How does a small protein grip a long, greasy surface edged with positive charge? This site, on a HAD superfamily-like hydrolase from Thermosipho, presents phenylalanines, leucines and isoleucines, mostly on helices, with lysines alongside. A binder has to fit the hydrocarbon while accommodating the charges.

Target sequence: MEIVKKVSDIDFKKLIDKGYNFFIFDFDNTINLWKKEEIPEEIAKIFKFLFQNNSKILIVSNGKPRILNFSVETLWLAKKPLPFKFLRYIHKKYGNMKFNFVIIGDQLFTDMLFGVFINAYRIKIEPIDTSHEFFITKILRKFEKILLKFLKHMI

Starting minibinder: MKKFTRAERSEMTLEKIEGIIELFDLVAEYGPDSPEGKDLLRIIEDRLNILDYKIDVNAKEIAEENQ

In silico complex, binder last:
């Protein structure tokens, strides 16, 4: 799990060069900019860069459907951390294609645990500050380790 | 002394993972910061530790069977 202060601190070119090709963004935590019905200029530039590099973008939100001023695919009422609505959406749209997912969000329990379920590279916006948050992080890392061991060996 | 097949070991491990997922769902319902959520997270940690050990034992037994 990578930790950054804000979305613009992420080196998306480096991630693309590593083979990541599907970028999942949480909606609810860019408050000032998302609530203004416009995607911030810096986010729009990032989305344009990703599109130009043939990457896929999906906004995944637990919130009710909203109209965005930017042309981007969005999955509303996703029920994070559970992966089931996301996986159904991916299957319906892309069939059995495999992707290298990146999840970008600020919530450990919803966004980062969701990322564990879908085997995504996880980017946490904002630092981990409390002993309880560090404990949750430890649990998520152990759960990821166990899932990867099981999937690799089927034991 | 019964030895489980690879398929039986895989199914037993999957059942344990499914149980942990159900506990995560309960944490989501109570909230991870609630007293109930915190207690459930401690239970999850304990079950993850036990399951991690069990997977290592299964892997060692399978490797020994292939020698």
């Amino acid at each position: 799990m990578e930790i950054v202060k804000k979305v613009s601190d992420i080196d998306f070119k480096k991630l693309i060069d590593k083979g990541y090709n599907f970028f999942i963004f949480d909606f609810d935590n860019t408050i000032n900019l998302w609530k203004k019905e416009e995607i911030p200029e810096e986010i729009a530039k990032i989305f344009k860069f990703l599109f130009q590099n043939n990457s896929k973008i999906l906004i995944v939100s637990n919130g009710k459907p909203r109209i965005l001023n930017f042309s981007v695919e969005t999955l509303w009422l996703a029920k994070k951390p559970l992966p089931f609505k996301f996986l159904r959406y991916i299957h319906k749209k892309y069939g059995n294609m495999k992707f290298n997912f990146v999840i970008i969000g600020d919530q450990l329990f919803t966004d980062m645990l969701f990322g564990v379920f879908i085997n995504a590279y996880r980017i946490k916006i904002e630092p981990i500050d409390t002993s309880h948050e560090f404990f949750i992080t430890k649990i998520l890392r152990k759960f990821e380790k166990i899932l990867l061991k099981f999937l690799k060996h089927m034991i | 002394m019964k030895k489980f097949t690879r398929a039986e070991r895989s199914e037993m491990t999957l059942e344990k993972i499914e149980g942990i997922i159900e506990l995560f769902d309960l944490v989501a319902e109570y909230g991870p910061d609630s007293p109930e959520g915190k207690d459930l997270l401690r239970i999850i940690e304990d079950r993850l530790n036990i399951l991690d050990y069990k997977i290592d034992v299964n892997a060692k037994e399978i490797a020994e069977e292939n020698q």

The structures and binding outcomes here are all computed predictions, with no affinity measurements behind them. The 67-residue binder meets the target through two helices and their connecting loop. Mutations are always in the binder, and every residue numbered above 67 belongs to the target. Each mutant is made from, and compared with, the best design so far, called the incumbent.

## Mutant 1

Q: Are R6Y, V27F and L48I together likely to harm binding?

A: Yes, they are predicted to be harmful. Y6 keeps a hydrogen bond to the target's H153 backbone and adds packing, while I48 retains leucine's partners. F27 leaves target F109 for I136, and binder I21, F24 and A28 lose F117, L113 and F109 respectively. The first helix seems to shift, though no single mutation can be blamed. The starting design stays.

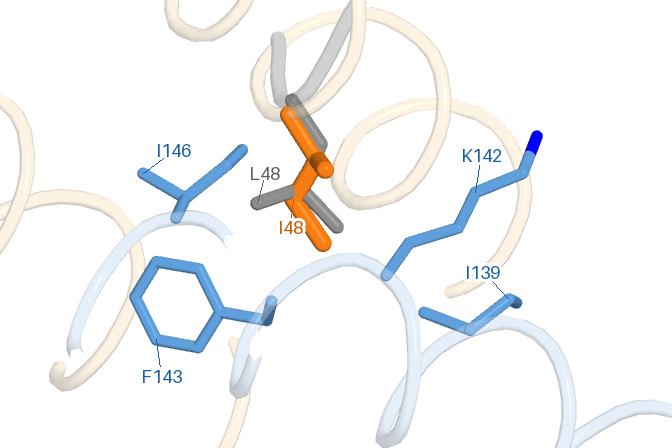
L48I near target I139, K142, F143 and I146, with the old binder laid onto the new pose, the old side chain gray, the new one orange and target residues blue. In every panel, a dashed line is a polar contact in that particular model; the discussion ignores those that don't recur across predictions.

## Mutant 2

Q: Where does V27W stand relative to the incumbent?

A: Far behind in predicted binding. V27, in the first helix, rests against target F109, but with tryptophan there the binder cannot be placed reliably. The double ring may need more room than this position offers.

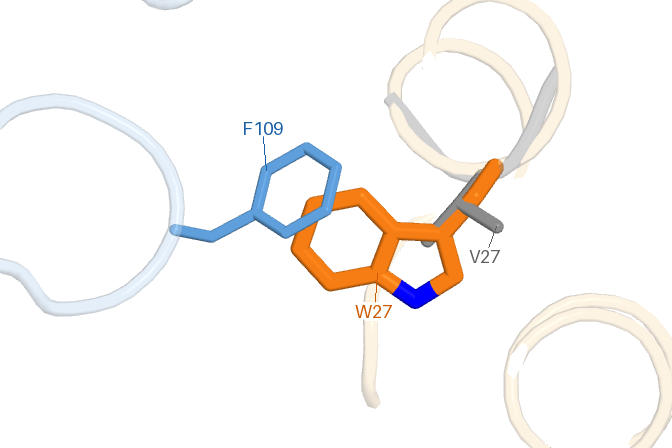
V27W beside target F109, with the mutant laid onto the earlier design's pose.

## Mutant 3

Q: What is the binding outcome of R42F?

A: No meaningful shift is predicted. Arginine and phenylalanine both lie against target F135 from the second helix, and binder L41 picks up I136. Arginine's hydrocarbon stem may already supply the useful packing. The mutation is not kept.

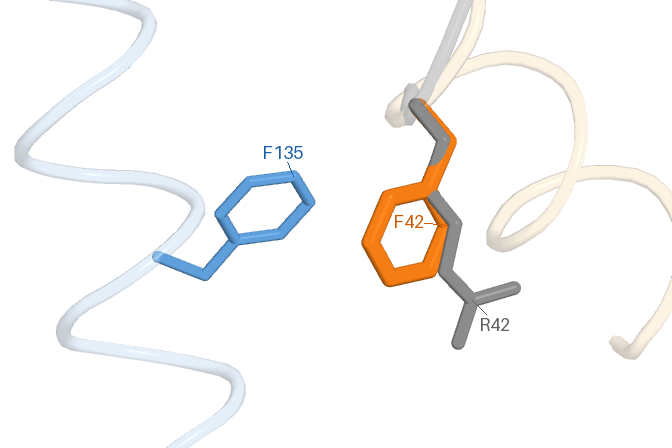
R42F beside target F135.

## Mutant 4

Q: Would D25I make a stronger or a weaker candidate?

A: Stronger, by prediction. Aspartate on the first helix only grazes target L82, whereas isoleucine settles against it, and binder I17 also gains I146. Replacing a charge with hydrocarbon plausibly suits a leucine neighbor. D25I joins the incumbent.

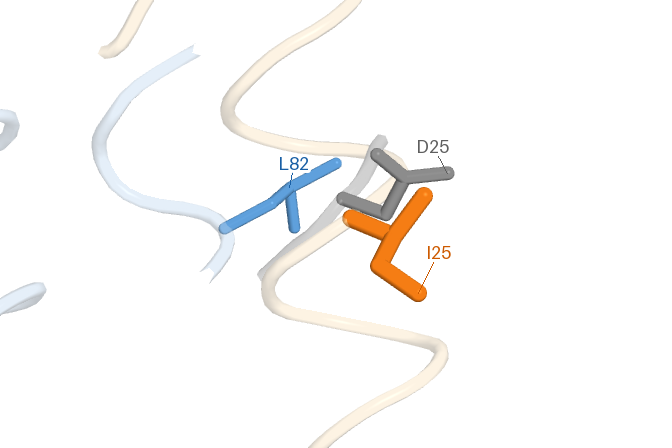
D25I beside target L82.

## Mutant 5

Q: Is pairing I17V with L48V likely to harm binding?

A: Yes, the predicted harm is large. On the first helix, V17 keeps target L147 and gains F143 but loses I146 and F150. On the second, V48 also loses I146. Salt bridges from binder E45 to K138 and D52 to K142 disappear. Shortening both side chains probably leaves the surface around I146 poorly covered, despite new contacts elsewhere.

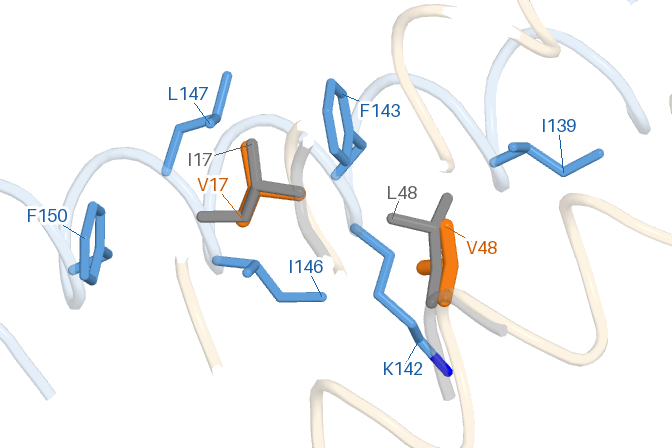
I17V and L48V among target K142, F143, I146, L147 and F150.

## Mutant 6

Q: How does I21T compare with the incumbent?

A: It falls behind in predicted binding. Threonine still meets target F117 from the first helix, but brings a hydroxyl to a nonpolar contact, which may be the cost. Elsewhere some packing is gained, while binder I17 loses I146, A28 loses F109, and E45 loses its salt bridge to K138.

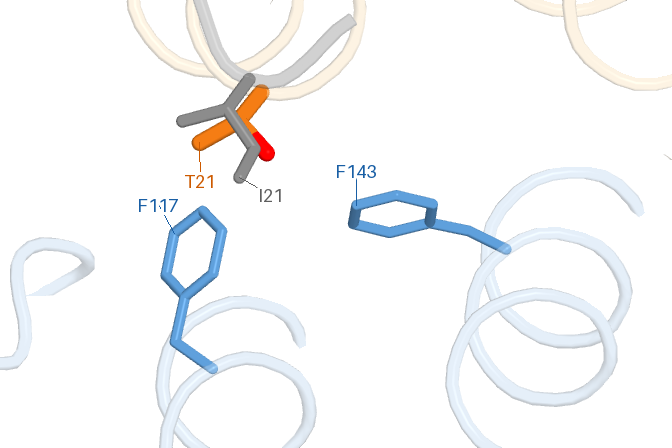
I21T near target F117 and F143.

## Mutant 7

Q: What happens to binding with R6H and I55V?

A: It is expected to stay about the same. Position 6 moves its hydrogen bond from the target's H153 backbone to that of M154, and V55 keeps K149 while touching I155. Added packing by binder L41 and L48 may offset the lost salt bridge from D52 to K142. Neither mutation is kept.

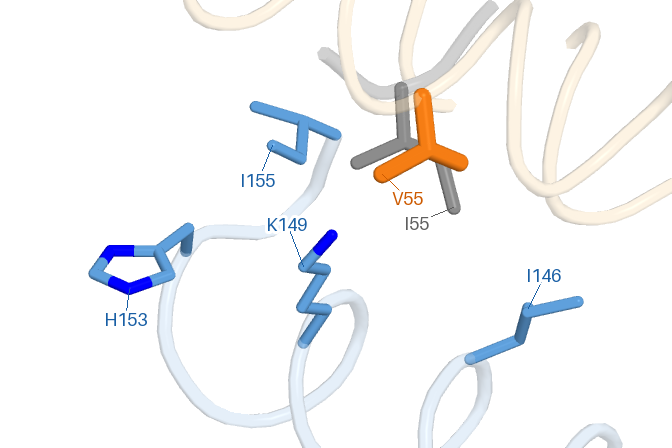
I55V near target I146, K149, H153 and I155.

## Mutant 8

Q: Would L41F with E45H be a stronger or a weaker candidate?

A: Stronger, as modelled. Both sit in the second helix. Where leucine touches only target I139, F41 spans F109, H132, F135, I136 and I139, apparently filling out a largely hydrophobic patch. H45 keeps the packing against F135 and I139 but gives up the salt bridge to K138. This comparison cannot divide the credit, and both mutations are carried forward.

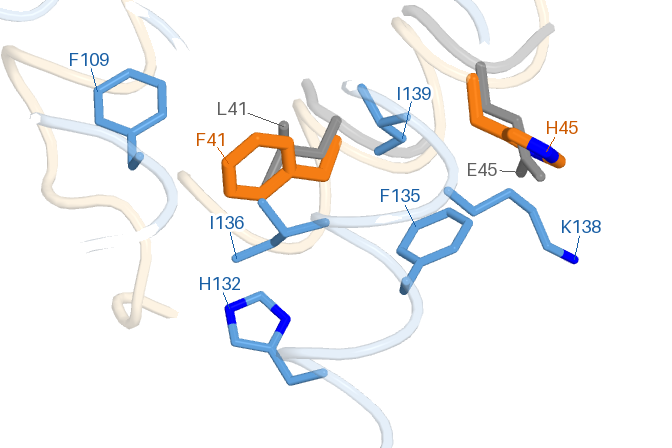
L41F and E45H among target F109, H132, F135, I136, K138 and I139.

## Mutant 9

Q: Are S10R, E29A and H45E likely to hurt binding?

A: Yes, a loss is predicted. R10, on the first helix, trades serine's hydrogen bond to the target's M154 backbone for packing against F150 and M154. Position 29 makes no lasting contact in either form. E45 regains the K138 salt bridge, but binder I17 loses I146 and D33 loses its hydrogen bond to H132. The cause cannot be singled out here.

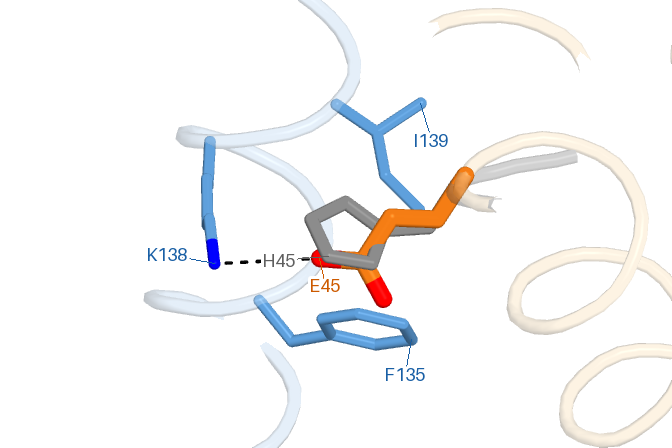
H45E beside target F135, K138 and I139.

## Mutant 10

Q: Where does K38Q with H45E stand against the incumbent?

A: Far behind, the prediction says. Q38, in the second helix, touches target H132 as lysine does, and E45 again pairs with K138. Binder I17 and I55 both lose I146, while N49 gains a hydrogen bond to K142. These modest changes do not readily explain so large a drop.

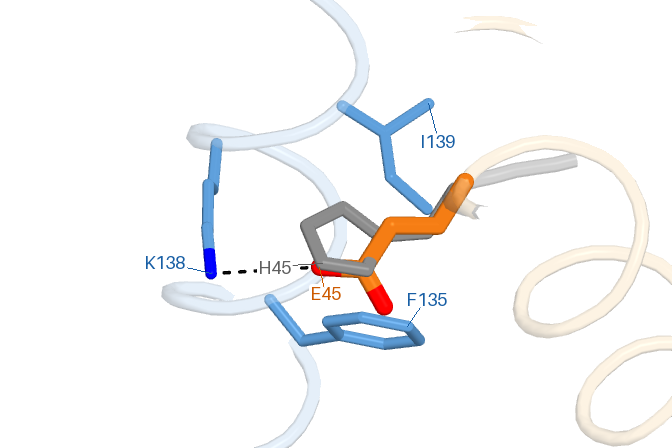
H45E with target F135, K138 and I139.

## Mutant 11

Q: What is the binding outcome of H45E alone?

A: A predicted reduction. Glutamate keeps target F135 and I139 and adds the K138 salt bridge, yet binder I17, D33 and D52 lose contacts with I146, H132 and K142 respectively. With F41 present, histidine is therefore favored over glutamate. Its ring may suit the nonpolar neighbors better, and a salt bridge need not repay the cost of pulling charges from water. H45 stays.

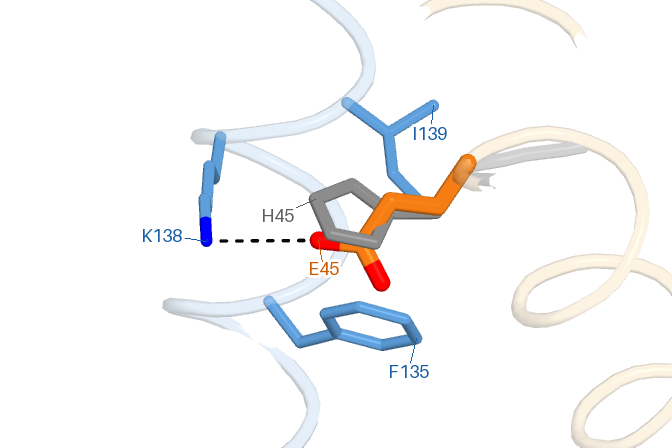
H45E next to target F135, K138 and I139.

## Mutant 12

Q: Would F24R, V27I and A59L give a stronger or a weaker candidate?

A: Much weaker in the prediction, with no dependable bound arrangement. In the incumbent, F24 nestles among target F109, L113, I139 and F143, V27 touches F109, and A59 only brushes I155. Putting arginine's charge into that hydrophobic cluster is the natural suspect, although it is not tested alone.

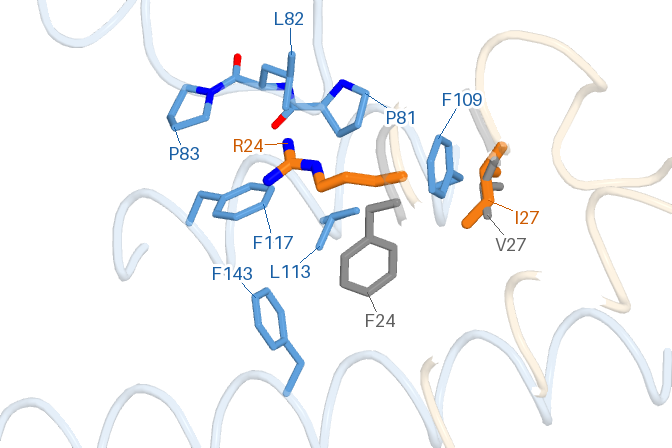
F24R and V27I laid onto the earlier design's pose, near target L82, F109, L113, F117 and F143.

## Mutant 13

Q: Are S10R, A28M and I55L likely to harm binding?

A: No, they are predicted to help. Alanine at 28 reaches only target F109, while methionine extends from the first helix to P81 and L82 as well. R10 exchanges a backbone hydrogen bond for packing against F150 and M154, and L55 keeps I146, K149 and I155. Broader nonpolar coverage may outweigh binder R6 losing H153 and I155. All three mutations enter the incumbent, their separate contributions unknown.

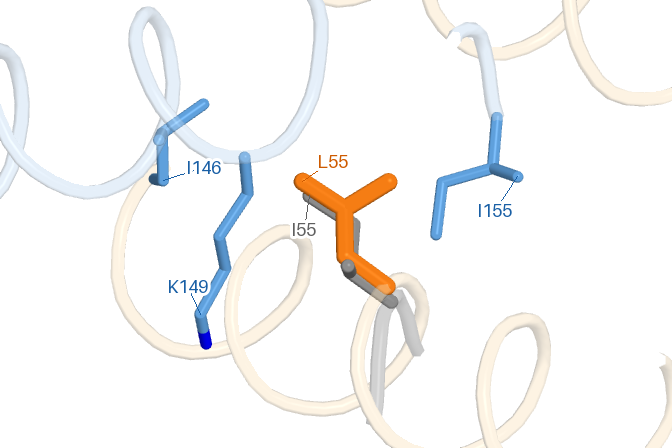
I55L among target I146, K149 and I155.

## Mutant 14

Q: Where do H45Y, N49Y and L55Q place the design relative to the incumbent?

A: Far behind in computed binding, and no credible complex emerges. Along the incumbent's second helix, H45 lies against target F135 and I139, N49 skims K142, and L55 meets I146, K149 and I155. The tyrosines might crowd the interface, or glutamine might be too polar for leucine's place.

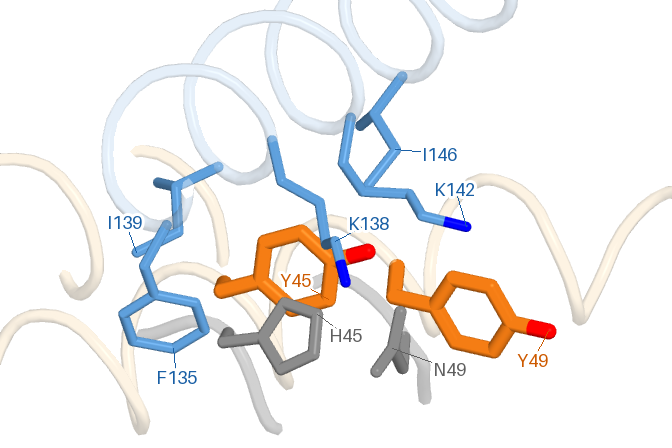
H45Y and N49Y laid onto the earlier design's pose, near target F135, K138, I139, K142 and I146.

## Mutant 15

Q: What do I21Y and L51F do to binding?

A: They bring a large predicted reduction. The incumbent sets I21 against target F117 and L51 against I146, but the mutant's placement is too uncertain to read contacts from. Either ring, or both, may be too bulky for a space that suits a branched aliphatic side chain.

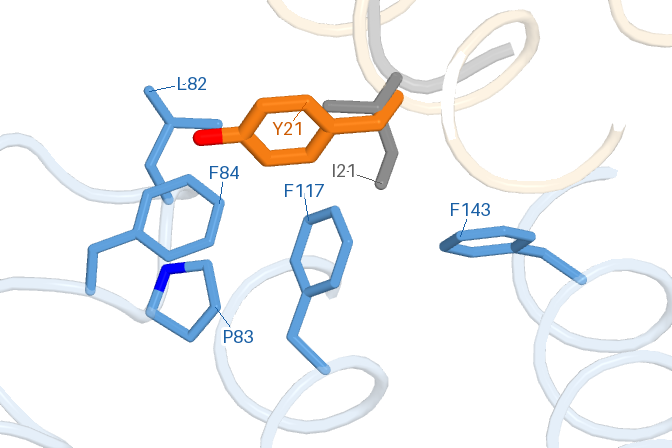
I21Y laid onto the earlier design's pose, near target L82, P83, F84, F117 and F143.

## Mutant 16

Q: Is T13L with H45G a stronger or a weaker candidate?

A: Much weaker, as modelled. L13, on the first helix, keeps target F150 but loses both the packing and the backbone hydrogen bond that threonine makes with I155. G45 loses F135 and scarcely reaches I139, and glycine may also loosen the helix. Binder F24 and I25 lose F109 and L82 respectively. Either mutation could contribute.

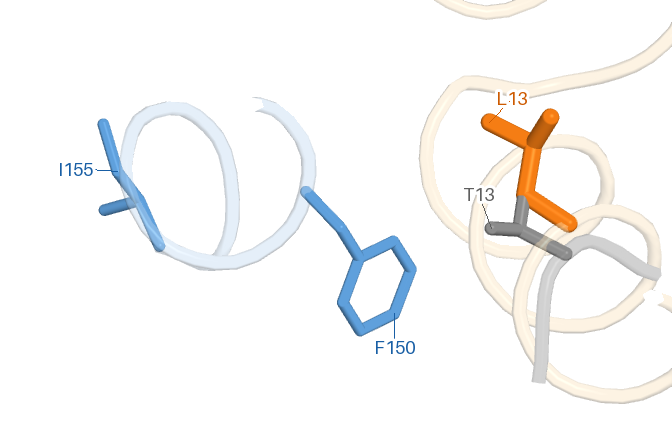
T13L beside target F150 and I155.

## Mutant 17

Q: Is V27R likely to be harmful to binding?

A: Yes, severe harm is predicted. Valine's contact with target F109 gives way to a complex that cannot be modelled with confidence. Taken with V27W, this suggests limited room for long or bulky side chains, with charge perhaps an added penalty.

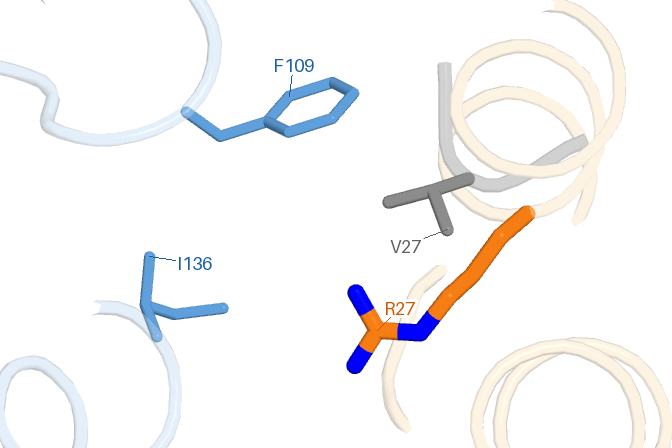
V27R laid onto the earlier design's pose, near target F109 and I136.

## Mutant 18

Q: How does the mutant with R10M, F24I and L48W compare with the incumbent?

A: It is predicted to fall far behind, with no trustworthy binding geometry. In the incumbent, R10 touches target F150 and M154, F24 occupies the cluster around F109 and F143, and L48 meets I139, K142, F143 and I146. Isoleucine may underfill one central site while tryptophan overfills the other, but the effects are not separated.

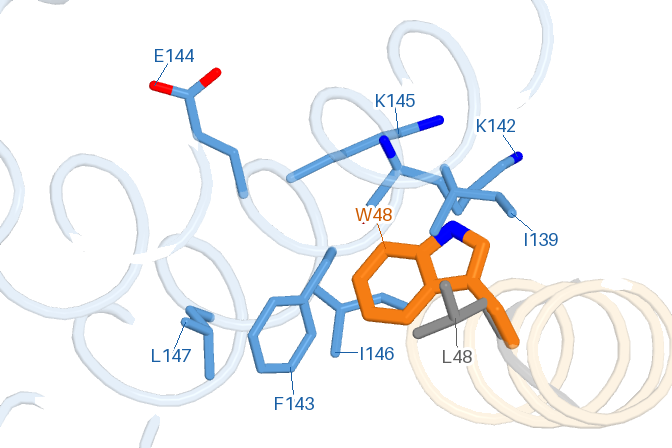
L48W laid onto the earlier design's pose, near target I139, K142, F143 and I146.

## What the predictions favor

The best design is mutant 13, carrying S10R, D25I, A28M, L41F, E45H and I55L. Its predicted binding is far better than the starting design's, and its interface is modelled with confidence.

Final sequence: MKKFTRAERREMTLEKIEGIIELFILVMEYGPDSPEGKDLFRIIHDRLNILDYKLDVNAKEIAEENQ

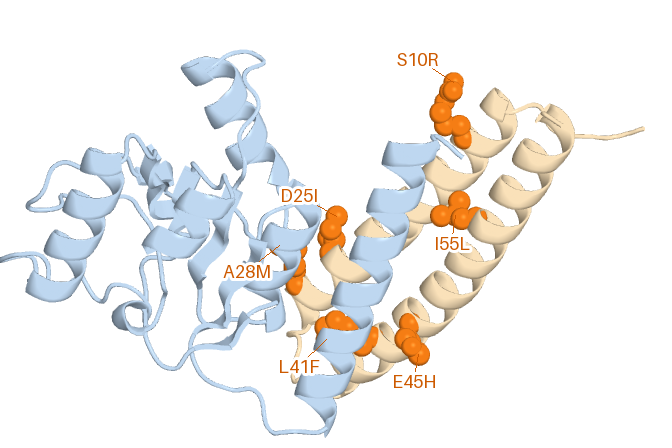
The final complex, with the target pale blue, the binder pale orange and side chains that differ from the start as orange spheres.

The predictions favor a continuous hydrophobic face across both binder helices. Aromatic F24 and F41 cover the target patch around F109 and I139. Aliphatic I17, I21, L48, L51 and L55 follow the surface formed by target F117, F143, I146, L147 and F150. Extending nonpolar contact toward target L82 is also favored, as I25 shows alone and M28 suggests in combination. Binder position 27 does best as compact valine, and position 45 as histidine, even though glutamate offers a salt bridge.

Polar contacts border this face in the best model. Binder D52 and D56 pair with the target's lysines, D52 with K142, K145 and K149 and D56 with K149. T13 and N58 hydrogen-bond to the target's I155 backbone, and loop residues P32 and D33 to H132.

The predictions disfavor tryptophan or arginine at 27 and threonine at 21. With less certainty, because the mutations come in groups, they also argue against replacing F24, shortening I17 and L48, putting large rings at 21, 48 or 51, and removing T13's hydroxyl along with H45's side chain. What they favor is added hydrophobic reach where the target surface is still uncovered, with size and shape preserved where the fit is already close.